# A nanobody at the surface of a DUF4377 protein

The target is a DUF4377 domain-containing protein from Flavobacteriaceae, or possibly one domain of it.

Target sequence: MALALIVILTFSNCSGDDSFEFSPDPTCGRNINFIVEVIPEGAGIVNRSEYVNSFGLNGLMPFQVIEYFAIPADGYQFIKWDLAPIADREENPISLIPCDINPVYTTVRIKAIFELREE

Starting nanobody (VHH): EVQLQASGGGFVQPGGSLRLSCAASGYTISTRSMGWFRQAPGKEREFVSAILANRSGTTYYADSVKGRFTISRDNSKNTVYLQMNSLRAEDTATYYCAPVVKTLSGGFLPKGDYWGQGTQVTVSS

Predicted structure:
């Protein structure tokens, strides 16, 4: 069962005596160092943003999303994100979810691949 | 103040067709991966289809709708469509559109907390 397809946690309301605002950790305890490279050097920049979704598919399930947006330098075009050993991704921007990443990884390397634009 | 509005639902007989539209105000759909989700009464909301914000416009479908539904994008109208053919009673649900986050395992989650009211599709004889 893939976490992203169907992992919907149903949160119980807290009782009156033990009421806290329920706010499960949107990072799932992850402290991941994301290292972004631009390939070739000088071919573009990568902007990072992040936010927390409050809801999953079927109820309250906070999760952090980290978003990278590749912006080509003049004369270049964006081709793909190299996330090896994970499959390459071509959507731009790309969204990553720390809770979705194998907990053994503390550093994730992300290569934004650009090429010269064809005439 | 982003608003996403699904429309185009209605009543159809089994085997019929409908086309749903997803339009946005204050939000450019053409630069986002977008998806359709549905919820039948008494059931959990489920993924239906997605179209990625990549150059080829890669599409994904839930197994239950493959071959019958087609997601598409019209960037000139800032709109995403879901063409639903060969409709079955089991397709009866409220349908919602949203931007999506594709997970590393290949699934889809809604991006942001905006679902809108959705559009009702009812398939009955």
């Amino acid at each position: 069962m893939a976490l992203a397809l169907i992992v919907i946690l149903t949160f119980s309301n807290c009782s009156g005596d033990d009421s806290f605002e329920f706010s499960p950790d949107p990072t799932c305890g992850r402290n991941i160092n994301f290292i972004v490279e631009v390939i070739p050097e000088g071919a573009g920049i990568v902007n990072r943003s992040e936010y927390v979704n409050s809801f999953g598919l079927n109820g309250l399930m906070p999760f952090q999303v980290i978003e990278y947006f590749a912006i080509p330098a003049d004369g270049y075009q964006f081709i793909k994100w190299d996330l090896a050993p994970i499959a390459d991704r071509e959507e731009n921007p790309i969204s990553l979810i720390p809770c979705d990443i194998n907990p053994v990884y503390t550093t994730v390397r992300i290569k934004a691949i650009f090429e010269l634009r064809e005439e | 103040e982003v608003q996403l509005q699904a429309s185009g639902g209605g009543f159809v007989q089994p085997g019929g067709s409908l086309r749903l539209s997803c339009a946005a105000s204050g939000y450019t759909i053409s630069t986002r991966s977008m998806g359709w989700f549905r919820q039948a009464p008494g059931k959990e909301r489920e993924f239906v289809s997605a179209i990625l914000a990549n150059r080829s416009g890669t599409t994904y479908y839930a197994d239950s709708v493959k071959g019958r539904f087609t997601i598409s994008r019209d960037n000139s109208k800032n709109t995403v469509y879901l063409q639903m053919n060969s409709l079955r009673a089991e397709d009866t649900a409220t349908y919602y559109c949203a931007p999506v986050v594709k997970t590393l395992s290949g699934g889809f989650l809604p991006k942001g907390d905006y679902w809108g009211q959705g559009t009702q599709v009812t398939v009955s004889s």

Numbering runs sequentially along each chain and follows no antibody scheme. Every structure and outcome here comes from computation, with no laboratory measurement behind it.

The site is built largely from strands and loops. The target offers aromatic residues such as Tyr51 and Phe63, the acidic Glu67, and a polar stretch from Arg89 to Asn92. The binder meets it with all three binding loops (CDR1 to CDR3) and some framework. Each mutant is made from the best design so far and compared with it.

## CDR3 and its surroundings

The first mutant is G57S+K102L+K111N. Binder Gly57, in CDR2, has no consistent partner. In CDR3, Lys102 lies against target Arg89, despite their like charges, and makes a backbone hydrogen bond to it. Binder Lys111 rests on target Tyr51 and forms a salt bridge with Glu67.

These edits are predicted to leave the binder holding the target far less tightly, and they are dropped. The mutant cannot be placed reliably on the target, so no single edit can be blamed.

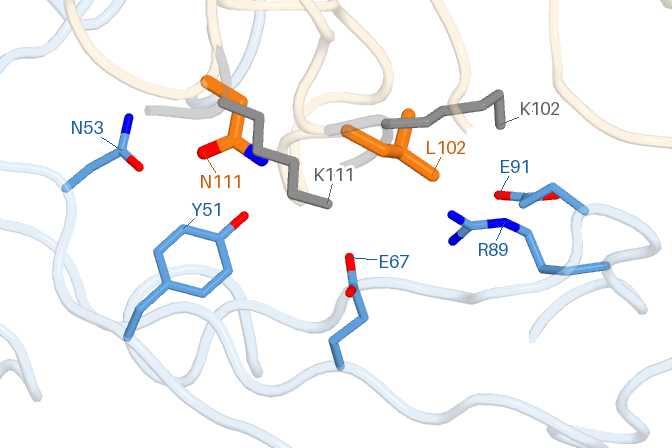
K102L+K111N overlaid on the earlier pose near target Tyr51, Glu67 and Arg89, with old side chains gray, new ones orange and target residues blue. The close-ups each come from a single predicted structure, whose polar contacts are dashed; only those that persist from model to model count as bonds in the text.

T103S+F108N+D113A alters three CDR3 residues. Thr103 grazes target Arg89, Ile97 and Asp100, binder Phe108 has no stable contact, and binder Asp113 brushes target Ser54 and Phe55. The predicted consequence is greatly weakened binding, so the starting design stays. Again no dependable pose emerges, and the sparse original contacts do not explain the loss.

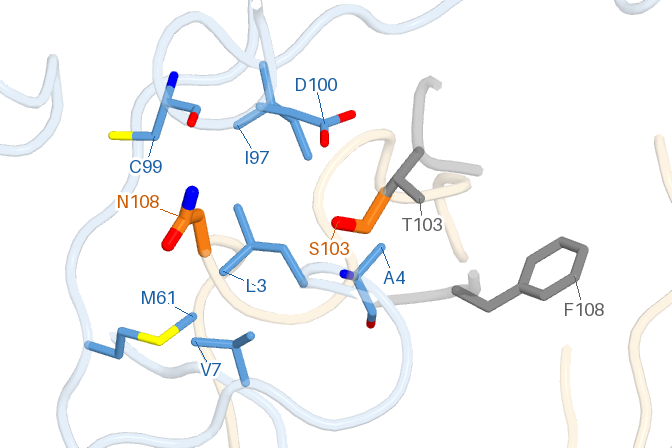
T103S+F108N overlaid on the earlier pose, with target residues including Ile97 and Asp100.

G112E replaces a CDR3 glycine whose backbone hydrogen-bonds to target Asn53. Against the target, this form is computed to perform worse than the best design so far and is set aside. Glu112 only skims target Asn53. Binder Arg55 gains a hydrogen bond to target Gln77, and the binder's Lys111 backbone gains one to target Asn53, but these apparently do not offset the change at 112.

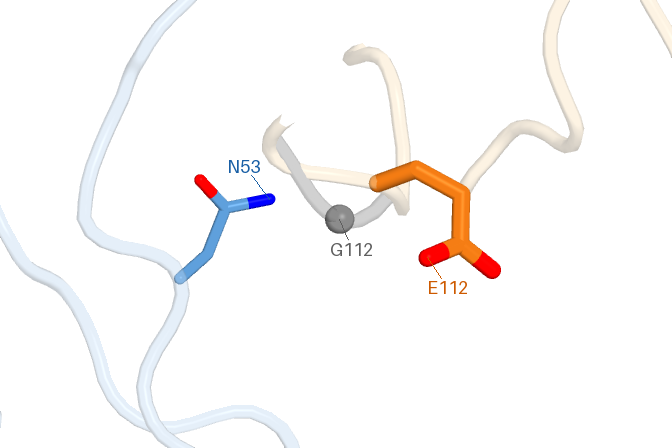
G112E beside target Asn53.

## CDR1 and CDR2 at the target's polar loop

S33N changes a CDR1 serine that lightly touches target Glu91. The edit is expected to be detrimental to binding and is not kept. Asn33 now packs against Glu91, so the contacts give no clear reason for the decline.

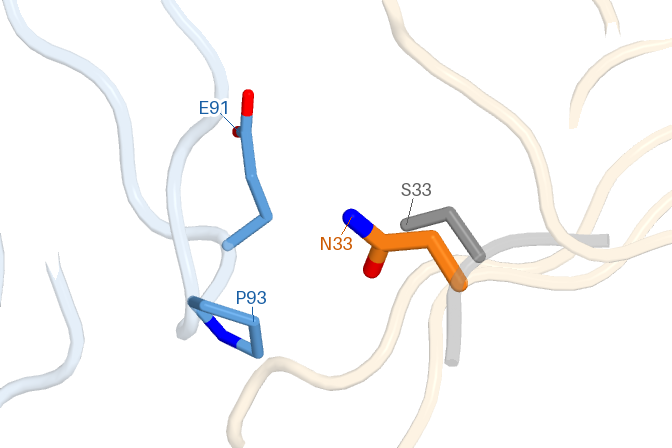
S33N near target Glu91 and Pro93.

A53H sits in CDR2, where Ala53 shares a backbone-to-backbone hydrogen bond with target Asn92. This mutant is predicted to bind more strongly than the best design so far, and it is carried forward. His53 keeps that bond and adds one from its side chain to the Asn92 backbone. The ring may steady the loop, since binder Leu52 and Arg55 now reach target Glu91 and Ile79, respectively. Binder Arg32 also settles against target Phe69.

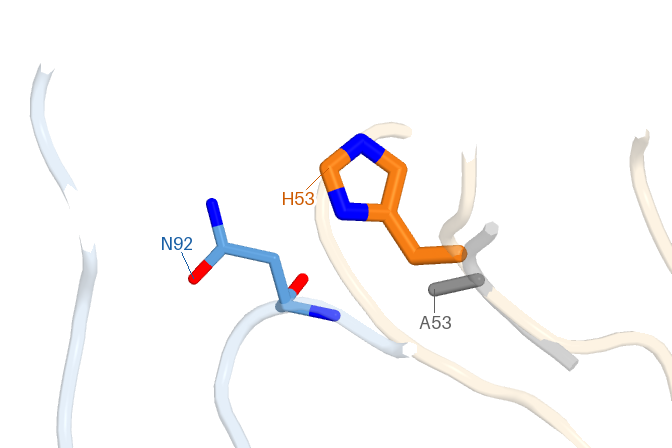
A53H beside target Asn92.

## Contacts across the three loops

K111N, now on its own, replaces the CDR3 lysine that touches target Tyr51 and pairs with Glu67. Per the model, it probably impairs recognition of the target, so lysine stays. Asn111 hydrogen-bonds to target Tyr51 and Ser95, but the salt bridge is gone and binder Arg32 leaves target Phe69. A short, neutral amide seems a poor substitute for the charge pair.

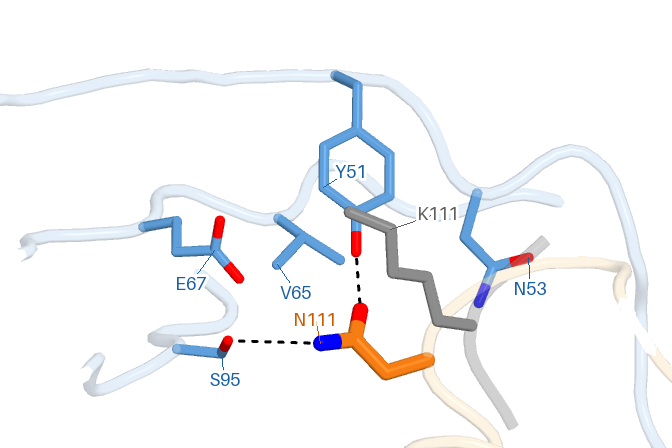
K111N among target Tyr51, Glu67 and Ser95.

H53V replaces the CDR2 histidine that holds target Asn92 by both backbone and side chain. It is expected to leave binding far weaker, and histidine is retained. Val53 preserves the backbone bond, but its branched hydrocarbon side chain cannot hydrogen-bond, which may explain part of the drop. Binder Arg32 also loses target Phe69, and packing against target Asp100 passes from binder Leu104 to Thr103.

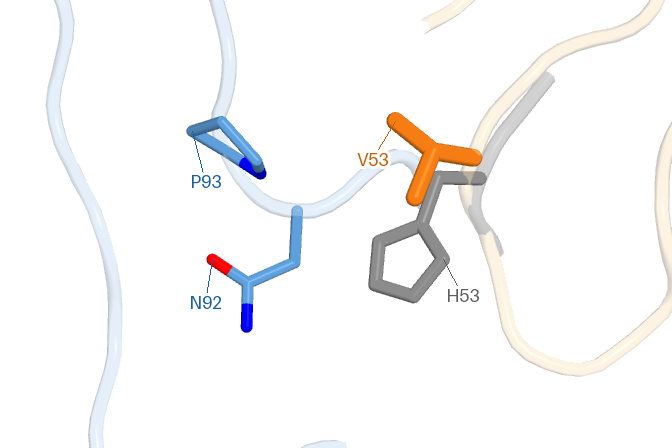
H53V near target Asn92 and Pro93.

S33N+V101I+L109F combines the earlier CDR1 edit, beside target Glu91, with two in CDR3. There Val101 lies against target Ser95 and Ile97, and Leu109 against target Phe20 and Phe63. The modelled consequence is strengthened binding, and all three edits are carried forward.

The binder shifts on the target. Its Asn33 hydrogen-bonds to the backbone of target Pro93, and its Ile101 moves onto target Asn53 and Phe63. Binder Phe109 keeps both aromatic partners, while Lys102 loses its backbone bond to target Arg89. Larger nonpolar side chains may fill this surface better, but no edit can take the credit alone. Notice that S33N, unfavorable by itself earlier, can belong to a favorable combination.

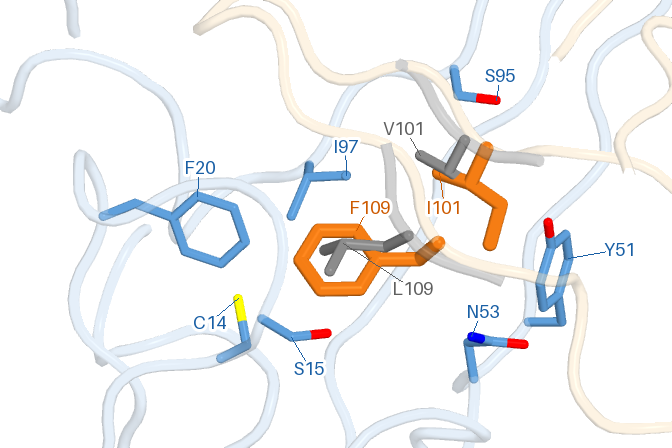
V101I+L109F with target residues including Phe20, Asn53, Ser95 and Ile97.

## Around target Arg89, Glu90 and Phe69

K102Y replaces a CDR3 lysine whose positive charge sits close to that of target Arg89. This form is predicted to perform better than the best design so far and takes its place. Tyr102 packs against target Arg89 and Glu91 and restores the backbone bond to Arg89. Binder Asn33 and Ile101 also gain contact with target Glu91 and Tyr51, respectively. Plausibly, the neutral ring removes repulsion and gives the arginine a flat face to lie on.

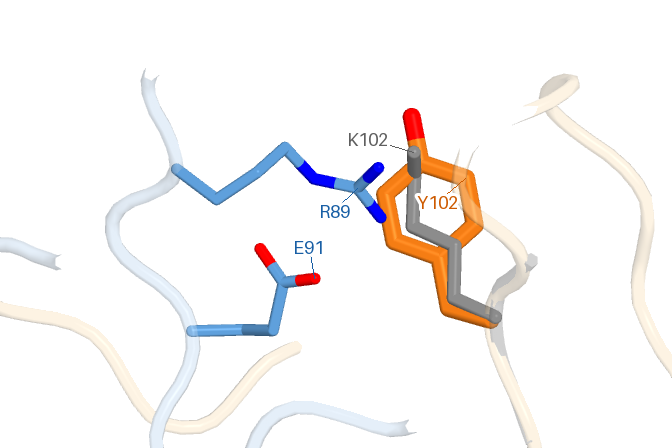
K102Y beside target Arg89 and Glu91.

T31N alters a CDR1 threonine at the fringe of target Phe69, Asn92 and Pro93. As modelled, the edit is likely neutral for binding and is not adopted. Asn31 rests against Phe69, but this contact appears to add little.

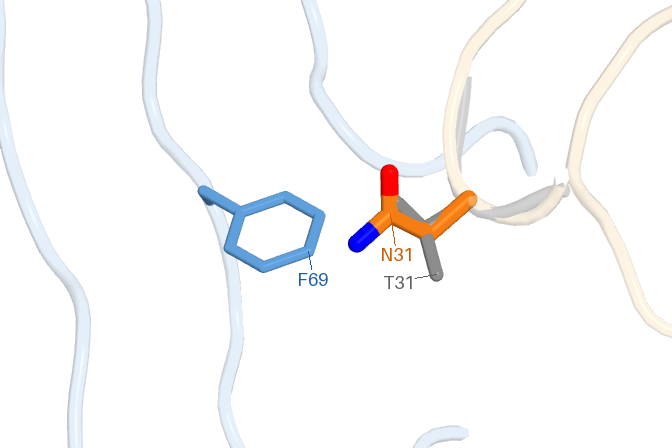
T31N beside target Phe69.

N54S shortens a CDR2 side chain that leans on target Glu90. The mutant is expected to bind on a par with the best design so far, which stays unchanged. Ser54 keeps the contact, binder Ser56 gains a hydrogen bond to Glu90, and binder Phe109 loses target Phe22. Either small polar residue seems to serve here.

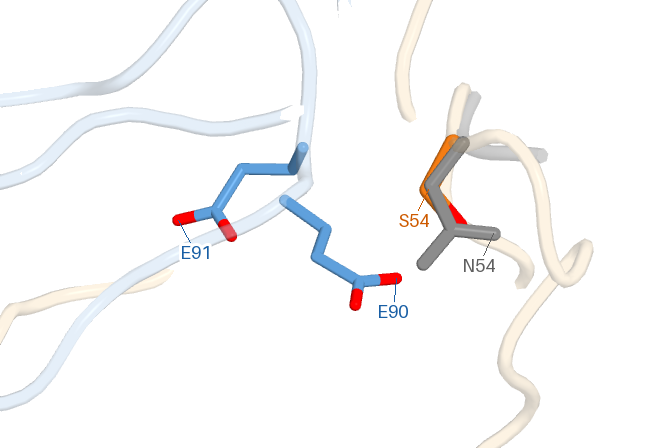
N54S near target Glu90 and Glu91.

## CDR3 along the target's strands

K111M puts methionine in place of the lysine that contacts target Tyr51 and Glu67. Per the model, it probably impairs recognition severely, and it is discarded. Met111 still lies on Tyr51 but forms no salt bridge, and among other changes binder His53 loses its side-chain bond to target Asn92. Methionine has much of lysine's length, so the missing charge is the likely cause.

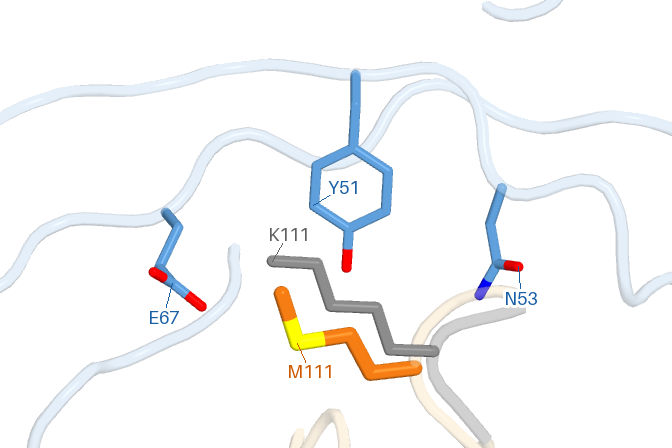
K111M among target Tyr51, Asn53 and Glu67.

G112W puts a large ring on the glycine whose backbone bonds to target Asn53. The binder is predicted to hold the target about as tightly as before, and glycine stays. Trp112 trades that bond for packing against target Phe55, while binder Glu44 loses target Asn58. The new packing may repay the lost bond in a way glutamate could not.

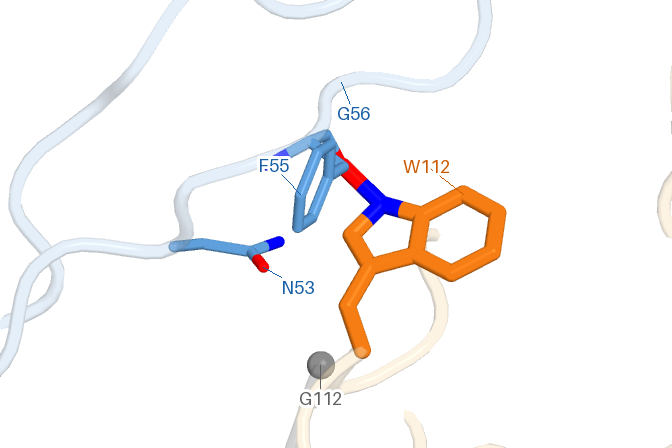
G112W near target Asn53, Phe55 and Gly56.

K111N returns on the current design, where Lys111 still meets target Tyr51 and Glu67. The expected consequence is greatly weakened binding, so lysine again remains. Asn111 packs against and hydrogen-bonds to Tyr51, but the salt bridge disappears and the pose moves. Binder Ile101 loses target Tyr51 and Phe63, and binder Leu104 loses target Arg89. This suggests that the charge pair helps position CDR3.

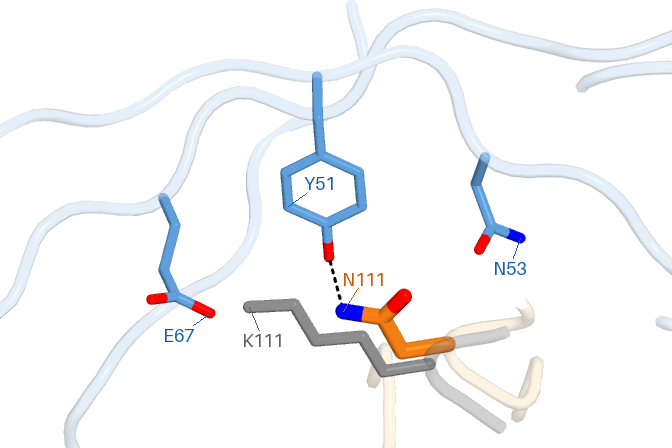
K111N among target Tyr51, Asn53 and Glu67.

T103H replaces a CDR3 threonine that by now packs against target Ile97 and makes a backbone hydrogen bond to Arg89. This form is computed to perform far worse than the best design so far and is dropped. His103 touches target Leu60, Phe63 and Ile97, yet both it and binder Tyr102 lose their backbone bonds to Arg89. The bulkier ring may push this segment out of place.

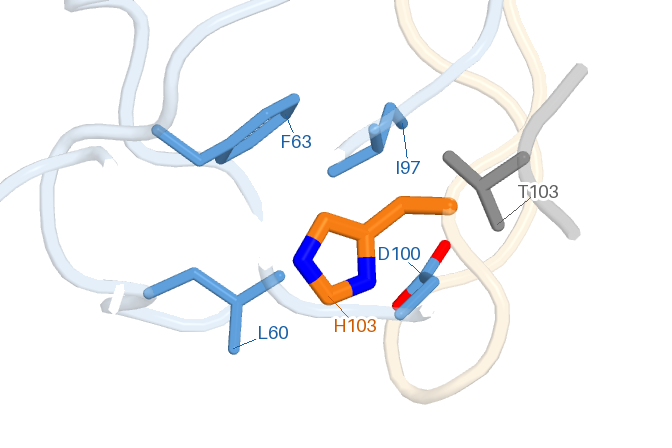
T103H near target Leu60, Phe63, Ile97 and Asp100, with the old binder overlaid on the new pose.

## The interface as a whole

The best design overall carries S33N+A53H+V101I+K102Y+L109F and is predicted to bind far more strongly than the start, with a confidently modelled interface.

Final sequence: EVQLQASGGGFVQPGGSLRLSCAASGYTISTRNMGWFRQAPGKEREFVSAILHNRSGTTYYADSVKGRFTISRDNSKNTVYLQMNSLRAEDTATYYCAPVIYTLSGGFFPKGDYWGQGTQVTVSS

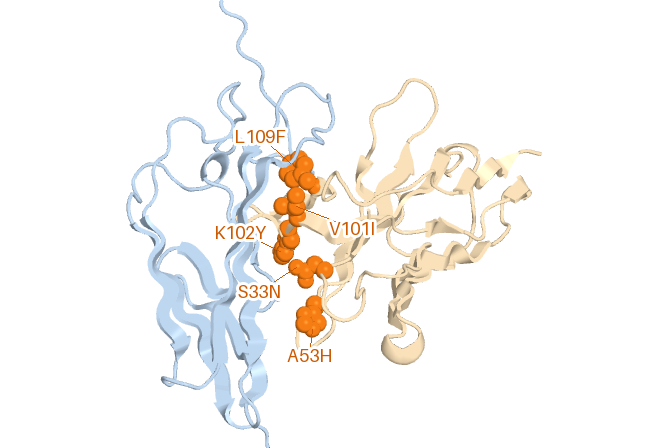
The final complex, with the target pale blue, the binder pale orange and the side chains that differ from the start as orange spheres.

The predictions favor a long, positive side chain at binder position 111, joining Arg32 in pairing with target Glu67. They favor histidine at 53 for hydrogen bonding to the target's Asn92 backbone, and a neutral aromatic at 102 against target Arg89 and Glu91. A compact threonine suits 103, next to binder Leu104 and Ser105, which bond to target Asp100. Binder Asn33, Ile101 and Phe109 are supported only as a group, the first bonding to target Pro93 and the others covering the target's aromatic surface.

Binder positions 31 and 54 tolerate the small polar swaps tried, and 112 accepts tryptophan. The predictions argue against removing the charge at 111, and against valine at 53, histidine at 103 or glutamate at 112. They also disfavor T103S+F108N+D113A, a reminder that residues with little direct contact are not always free to change.